The target was a PDZ domain-containing protein from Dorylaimia, possibly just one domain of it: MSTTETVTVRMSRSDPSTIWGFRLHGGKEFSTPLVISKVTERSLSERAGLKEGDQVVSISGRSAASMFHKEAQEAIFACGDNVELVVQRY

The starting binder was an antibody Fv: VH: DVQLQESGPGLVKPSQSLSLTCTVTGYSSTISVDINWIRQFPGNKLEWMGYIDVFLTIDYNPSLKSRISITRDTSKNQFFLQLNSVTTEDTATYYCAIIYYKDNYWGQGTLVTVSA VL: DIVLTQSPTIMSVSPGEKVTLTCSASSSKVGSQMYWYQQKPGSSPKVWIYSTSNLASGVPARFSGSGSGTSYSLTISSMEAEDAASYFCLQETISSLTFGGGTKLELK

Predicted starting complex, target first:
């Protein structure tokens, strides 16, 4: 029996040119979960506690469970400078 | 309908920098376009150089990390490659490409010759 | 560092023969994607197979892909003249891409 932890990660930036420091992988068109595949060292994402392998379940209040990969990218872009990710972590 | 076009100087002198531009057209959402830079040497070996995504997250080939820079202009759907301190071993055809499952589009490539 | 090995470097095949091109990875990584590209002289590489076994649009049904772990193959059930080209495998991991050295497939 595996256990999961739900983690809420909140990030803010003052400048659109500042990277968040994560990469997404997967999505509905590929029949795989939407997961965080990279967290850049010393980035906003690392400091906010995001980790590789985190499965994204919500993007700023919007369910990500059945998002296409491109939808998830667009949803994060639409958040502007304040992003909230809810993830499941094993 | 997606098209990628590489442009830049075809001849660069040793020790100088190589600078290329990739322009992407025909893609309906510019925020979803993630670009790889790839080169092909004489003798046909392919080498992935690096990747930049819509969020400016970048990965570089470790062998190039000390002298490569990849950037983008999101407003113009343009992507830039700079390779510093080139030698004749950097002579290659340079491609920009979208590589994500079935979304697989390559430019025609541009030959860059490094010669004195 | 993952290394993709394609052998042989050159393969000569008669029309109608079955062709199997191989791609061996030095290690396997969960979540990676395997691609095959066909390239003819004067042209950029074209995706032929993605996700190990899915044929790209327009690829003839005589082509197939298979593999898992560290061993992958591209098969042509019956060689045709238009299949003469160089074939490259590509492994996409979460943070990098690695190409094989290629196999040049020639018509005998």

The site combined strand residues, including Phe22, Arg23, Leu24 and Lys38, with helical ones: Glu29 and Phe30 in one stretch, and His69, Lys70, Gln73, Ile76 and Phe77 in another. Numbering runs sequentially along each chain; binder residues are marked VH or VL, and unmarked residues are the target's. All structures and changes in binding were predicted computationally, and none was confirmed by measurement. Each variant was built on the best design so far, the baseline, and compared with it.

The VH Y101L variant, in CDR-H3, was predicted to associate more readily than the starting design and became the baseline. Tyrosine had rested on Phe30, whereas leucine lay against both Phe30 and Glu29. The branched aliphatic side chain probably fitted this patch better, enough to outweigh a lost salt bridge between VH Asp103 and Lys70.

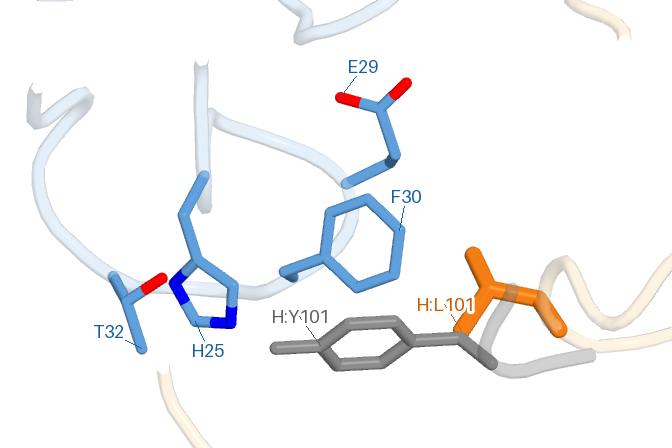
VH Y101L, with the old side chain gray, the new one orange, and target His25, Glu29, Phe30 and Thr32 blue. These views use one predicted model apiece and draw its polar contacts as dashes; the text counts only contacts that most of the models share.

Predicted binding after VH T57F, in CDR-H2, was about unchanged, so threonine stayed. It had hydrogen-bonded to the Phe22 backbone and touched Phe22, Arg23 and Lys38. Phenylalanine kept those neighbours and added Gly21 but gave up the hydrogen bond, apparently an even trade.

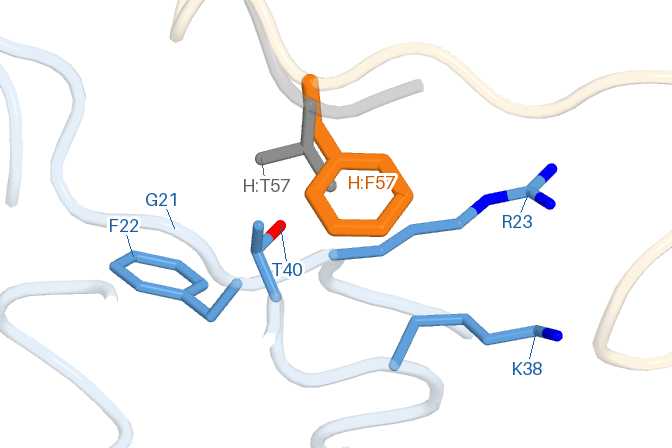
VH T57F with target Gly21, Phe22, Arg23, Lys38 and Thr40.

Weaker binding was computed for VH Y100W, in CDR-H3, and it was dropped. Tyrosine had hydrogen-bonded to Glu29 while sitting against Glu29, Phe30 and Lys70. Tryptophan retained Phe30 and Lys70 and reached His69, but lost Glu29 altogether, suggesting that the hydroxyl was worth more than a larger ring.

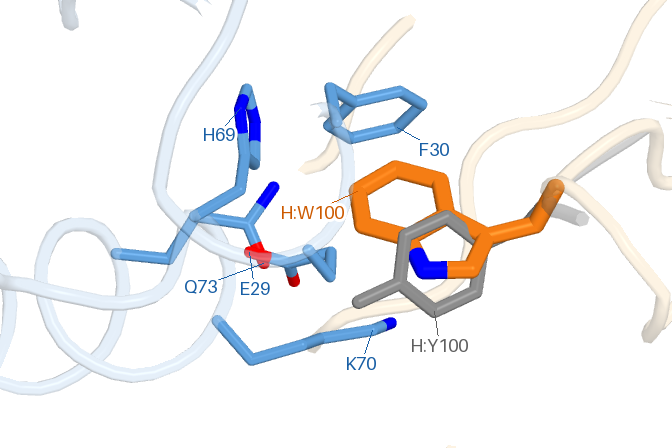
VH Y100W with target Glu29, Phe30, His69, Lys70 and Gln73.

The predicted effect of VH T30K, in CDR-H1, was roughly neutral, and the baseline stood. Neither threonine nor lysine made a lasting contact with the target, so the added charge presumably found no partner.

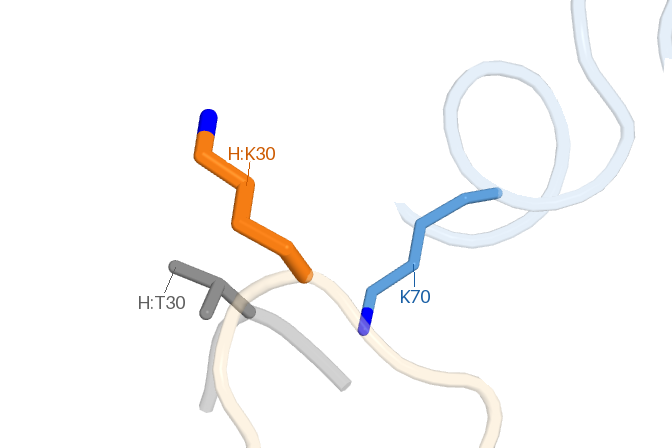
VH T30K with target Lys70.

Modelled binding by the VH V33Y variant, also in CDR-H1, surpassed that of the baseline, and the substitution was carried forward. Valine had not engaged the target consistently. Tyrosine lay against Lys70, and the neighbouring VH Ser32 backbone gained a hydrogen bond to that lysine. An aromatic ring suits lysine's long aliphatic stem, although a change in the loop's seating may also have contributed.

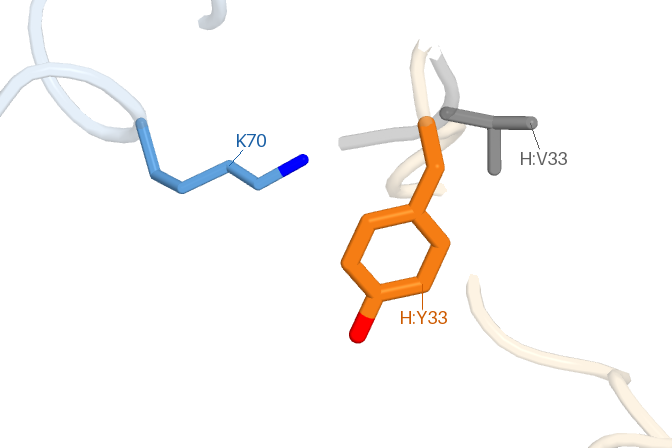
VH V33Y with target Lys70.

The VH D53W variant, in CDR-H2, was predicted to associate far less readily than the baseline and was discarded. Aspartate had formed a salt bridge with Arg23. With tryptophan, the complex could not be modelled reliably, so there were no new contacts to interpret. Lost charge pairing and added bulk were both plausible causes.

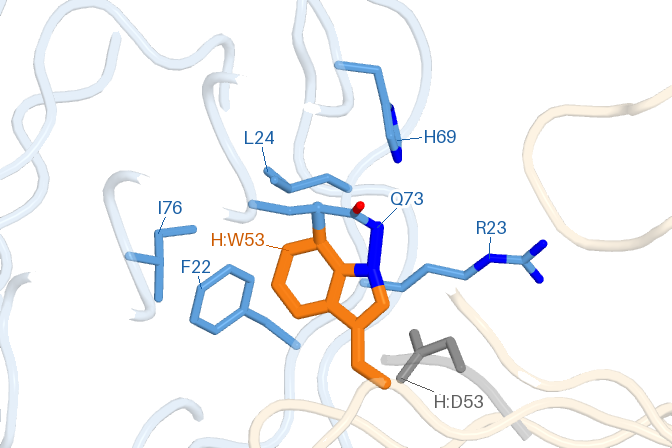
VH D53W with target Phe22, Arg23, Leu24, His69, Gln73 and Ile76.

Predicted binding after VH L101S was greatly reduced, so leucine remained. Serine still touched Phe30 but no longer reached Glu29, and a new contact between VH Tyr100 and His69 did not compensate. A small polar side chain probably left too much of this patch uncovered.

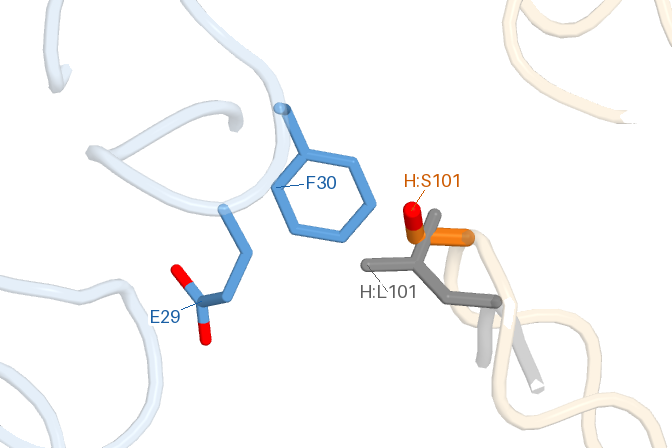
VH L101S with target Glu29 and Phe30.

Much weaker binding was computed for VH F55Y, in CDR-H2, and it was rejected. Phenylalanine had nestled between strand and helix, among Phe22, Leu24, Gln73, Ile76 and Phe77. Tyrosine hydrogen-bonded to the Gln73 backbone but kept only Gln73 and Ile76 as neighbours, while VH Val54 lost Phe77. This largely hydrophobic pocket apparently could not take a hydroxyl without displacing the ring.

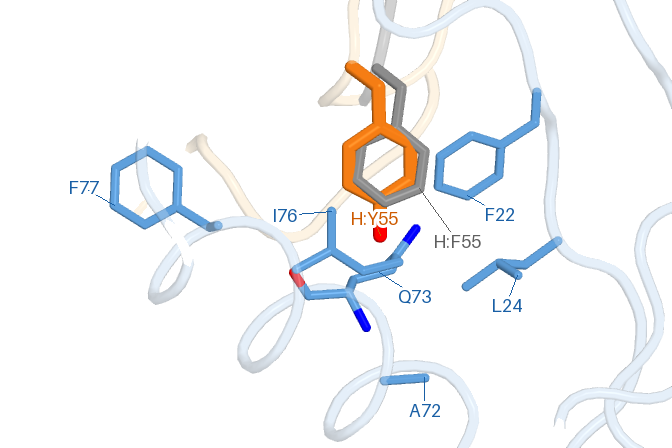
VH F55Y with target Phe22, Leu24, Ala72, Gln73, Ile76 and Phe77.

The effect of VH D34S, in CDR-H1, was a large reduction in predicted binding, and aspartate was retained. Its salt bridge to Arg23 disappeared, and serine made no stable contact instead. The bridge from VH Asp53 to Arg23 also went, as did the VH Ser32 bond to Lys70. Although VH Asp59 picked up Arg23 and VH Tyr33 hydrogen-bonded to Lys70, the original pair of carboxylates seemed to hold the arginine better.

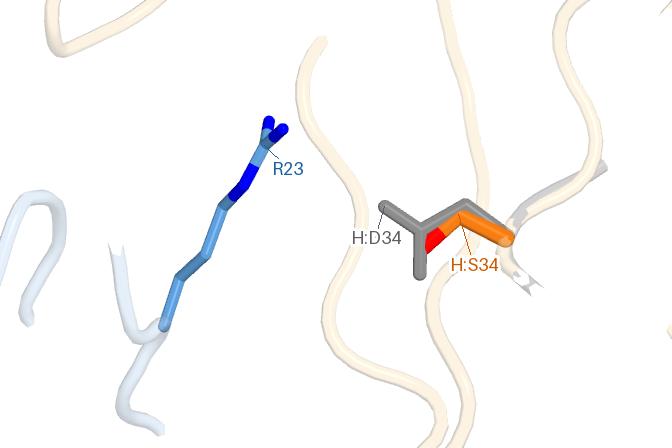
VH D34S with target Arg23.

Modelled binding by the VH Y33P variant resembled that of the baseline, which kept its tyrosine. Proline did not replace the ring's contact with Lys70. In addition, VH Ser32 lost Lys70, VH Asp34 lost Arg23 and VH Phe55 lost Leu24. In exchange, VH Tyr27 hydrogen-bonded to Lys70, VH Ile31 met Gln73, and the VH Thr57 backbone bonded to Arg23. Proline's constrained backbone may have favored a different but comparable arrangement.

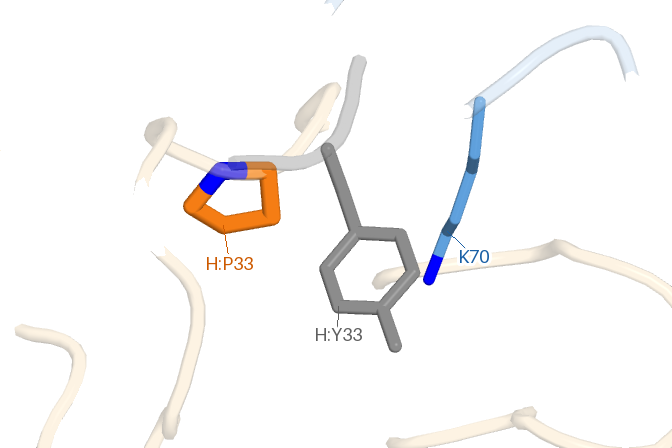
VH Y33P with target Lys70.

The VH V54W variant, in CDR-H2, was expected to associate much less readily than the baseline and was set aside. Valine had fitted against Gln73 and Phe77, whereas tryptophan found no settled contact. The VH Asp53 bridge to Arg23 and the VH Ser32 bond to Lys70 were also lost, as though the indole were too large for this helical surface and disturbed its surroundings.

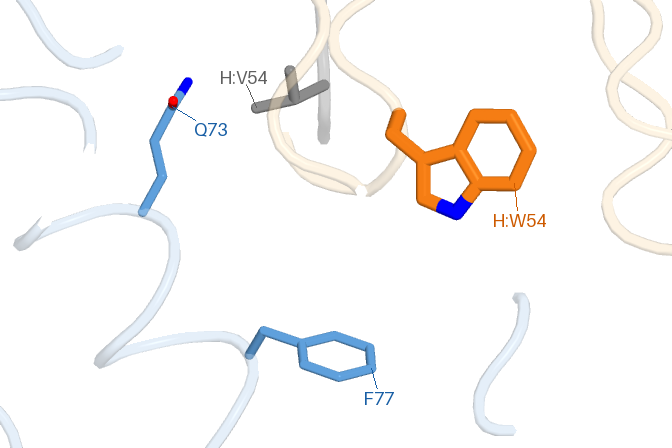
VH V54W with target Gln73 and Phe77.

Predicted binding after VH L101R was reduced, and leucine again stayed. Arginine touched Glu29 and Phe30 just as leucine had, so the contacts did not explain the difference. No salt bridge to Glu29 appeared, and partly burying an unpaired charge may have been costly.

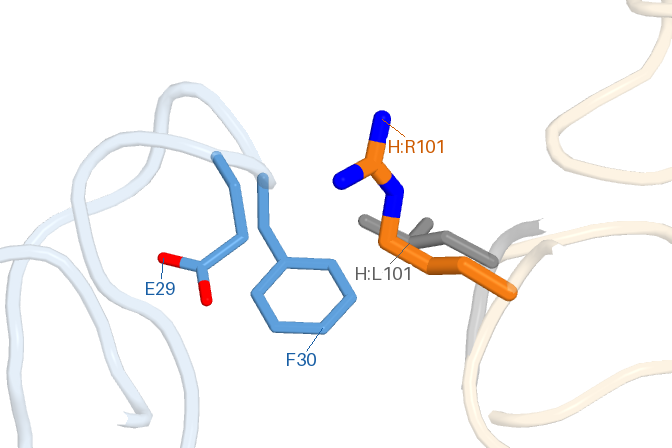
VH L101R with target Glu29 and Phe30.

Far weaker binding was computed for VH T57S, which was not kept. Serine preserved the hydrogen bond to the Phe22 backbone but traded packing against Phe22 and Lys38 for Arg23. Elsewhere, the VH Ile58 backbone bonded to Lys38 and VH Asp59 paired with Arg23, while VH Ser32 lost Lys70. The result suggested that threonine's methyl group mattered more than those polar gains.

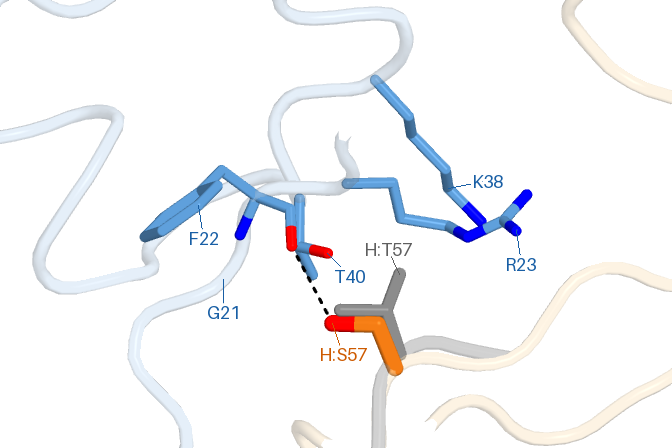
VH T57S with target Gly21, Phe22, Arg23, Lys38 and Thr40.

The predicted effect of VH T57V was an improvement, and this variant became the baseline. Valine gave up the hydrogen bond to Phe22 but fitted against Gly21, Phe22, Arg23 and Lys38, although VH Phe55 no longer touched Phe22. Phenylalanine had reached the same residues without benefit, and serine had fared badly, so the position seemed to prefer a compact, beta-branched, nonpolar side chain.

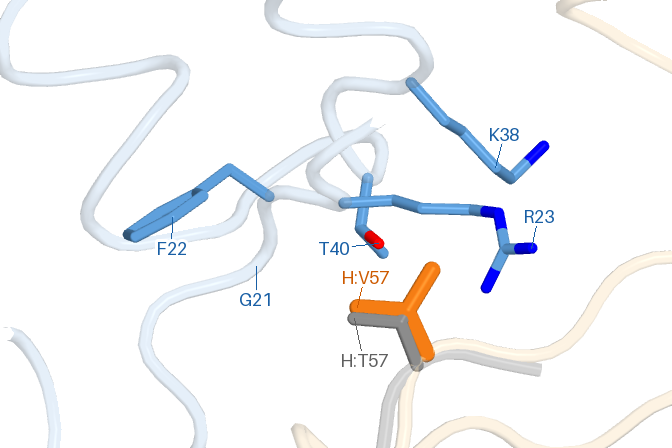
VH T57V with target Gly21, Phe22, Arg23, Lys38 and Thr40.

Modelled binding by the VH Y33V variant, a return to the starting residue, trailed far behind that of the baseline, so tyrosine stayed. The ring's contact with Lys70 and the VH Ser32 backbone bond both vanished, and a hydrogen bond from VH Tyr27 to Lys70 did not make up for them. Valine apparently lacked the wider compensation seen with proline.

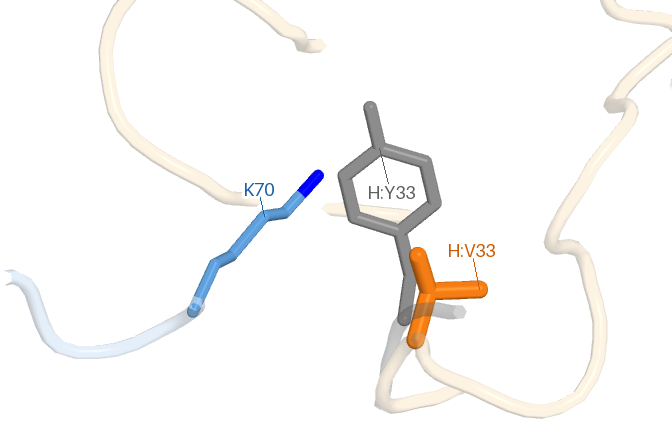
VH Y33V with target Lys70.

The best design carried VH V33Y, T57V and Y101L, with VL unchanged. Its interface was modelled with confidence, and it was predicted to bind far better than the starting Fv: VH: DVQLQESGPGLVKPSQSLSLTCTVTGYSSTISYDINWIRQFPGNKLEWMGYIDVFLVIDYNPSLKSRISITRDTSKNQFFLQLNSVTTEDTATYYCAIIYLKDNYWGQGTLVTVSA VL: DIVLTQSPTIMSVSPGEKVTLTCSASSSKVGSQMYWYQQKPGSSPKVWIYSTSNLASGVPARFSGSGSGTSYSLTISSMEAEDAASYFCLQETISSLTFGGGTKLELK

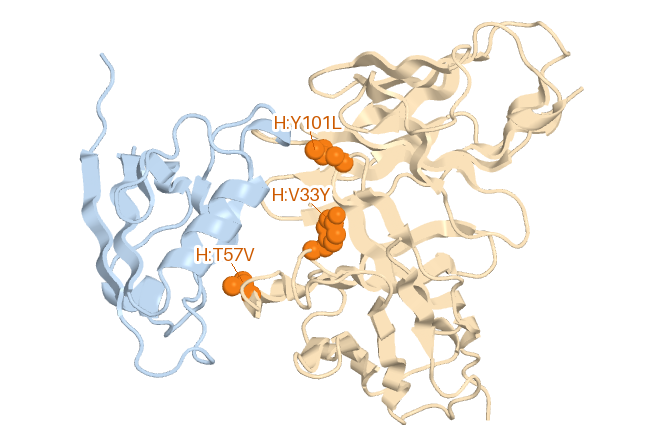
The final complex, with the target pale blue, the binder pale orange and the side chains that differ from the start as orange spheres.

Taken together, the predictions favored closely fitting nonpolar side chains in CDR-H2: phenylalanine at VH 55 between strand and helix, valine at VH 54 against Gln73 and Phe77, and valine at VH 57 beside Phe22 and Lys38. They favored aspartates at VH 34 and 53 to pair with Arg23, and a hydrogen-bonding tyrosine at VH 100 with leucine at VH 101 over Glu29 and Phe30. At VH 33, tyrosine against Lys70 was preferred to valine, though proline did about as well as tyrosine where it was tried. VL Gln33 on Phe30 and VL Ile94 on His25, Val35 and Ser37 also lay in the interface but were never varied. The changes to avoid, by these predictions, were tryptophan at VH 53, 54 or 100, serine at VH 34, 57 or 101, arginine at VH 101, and a hydroxyl on the ring at VH 55.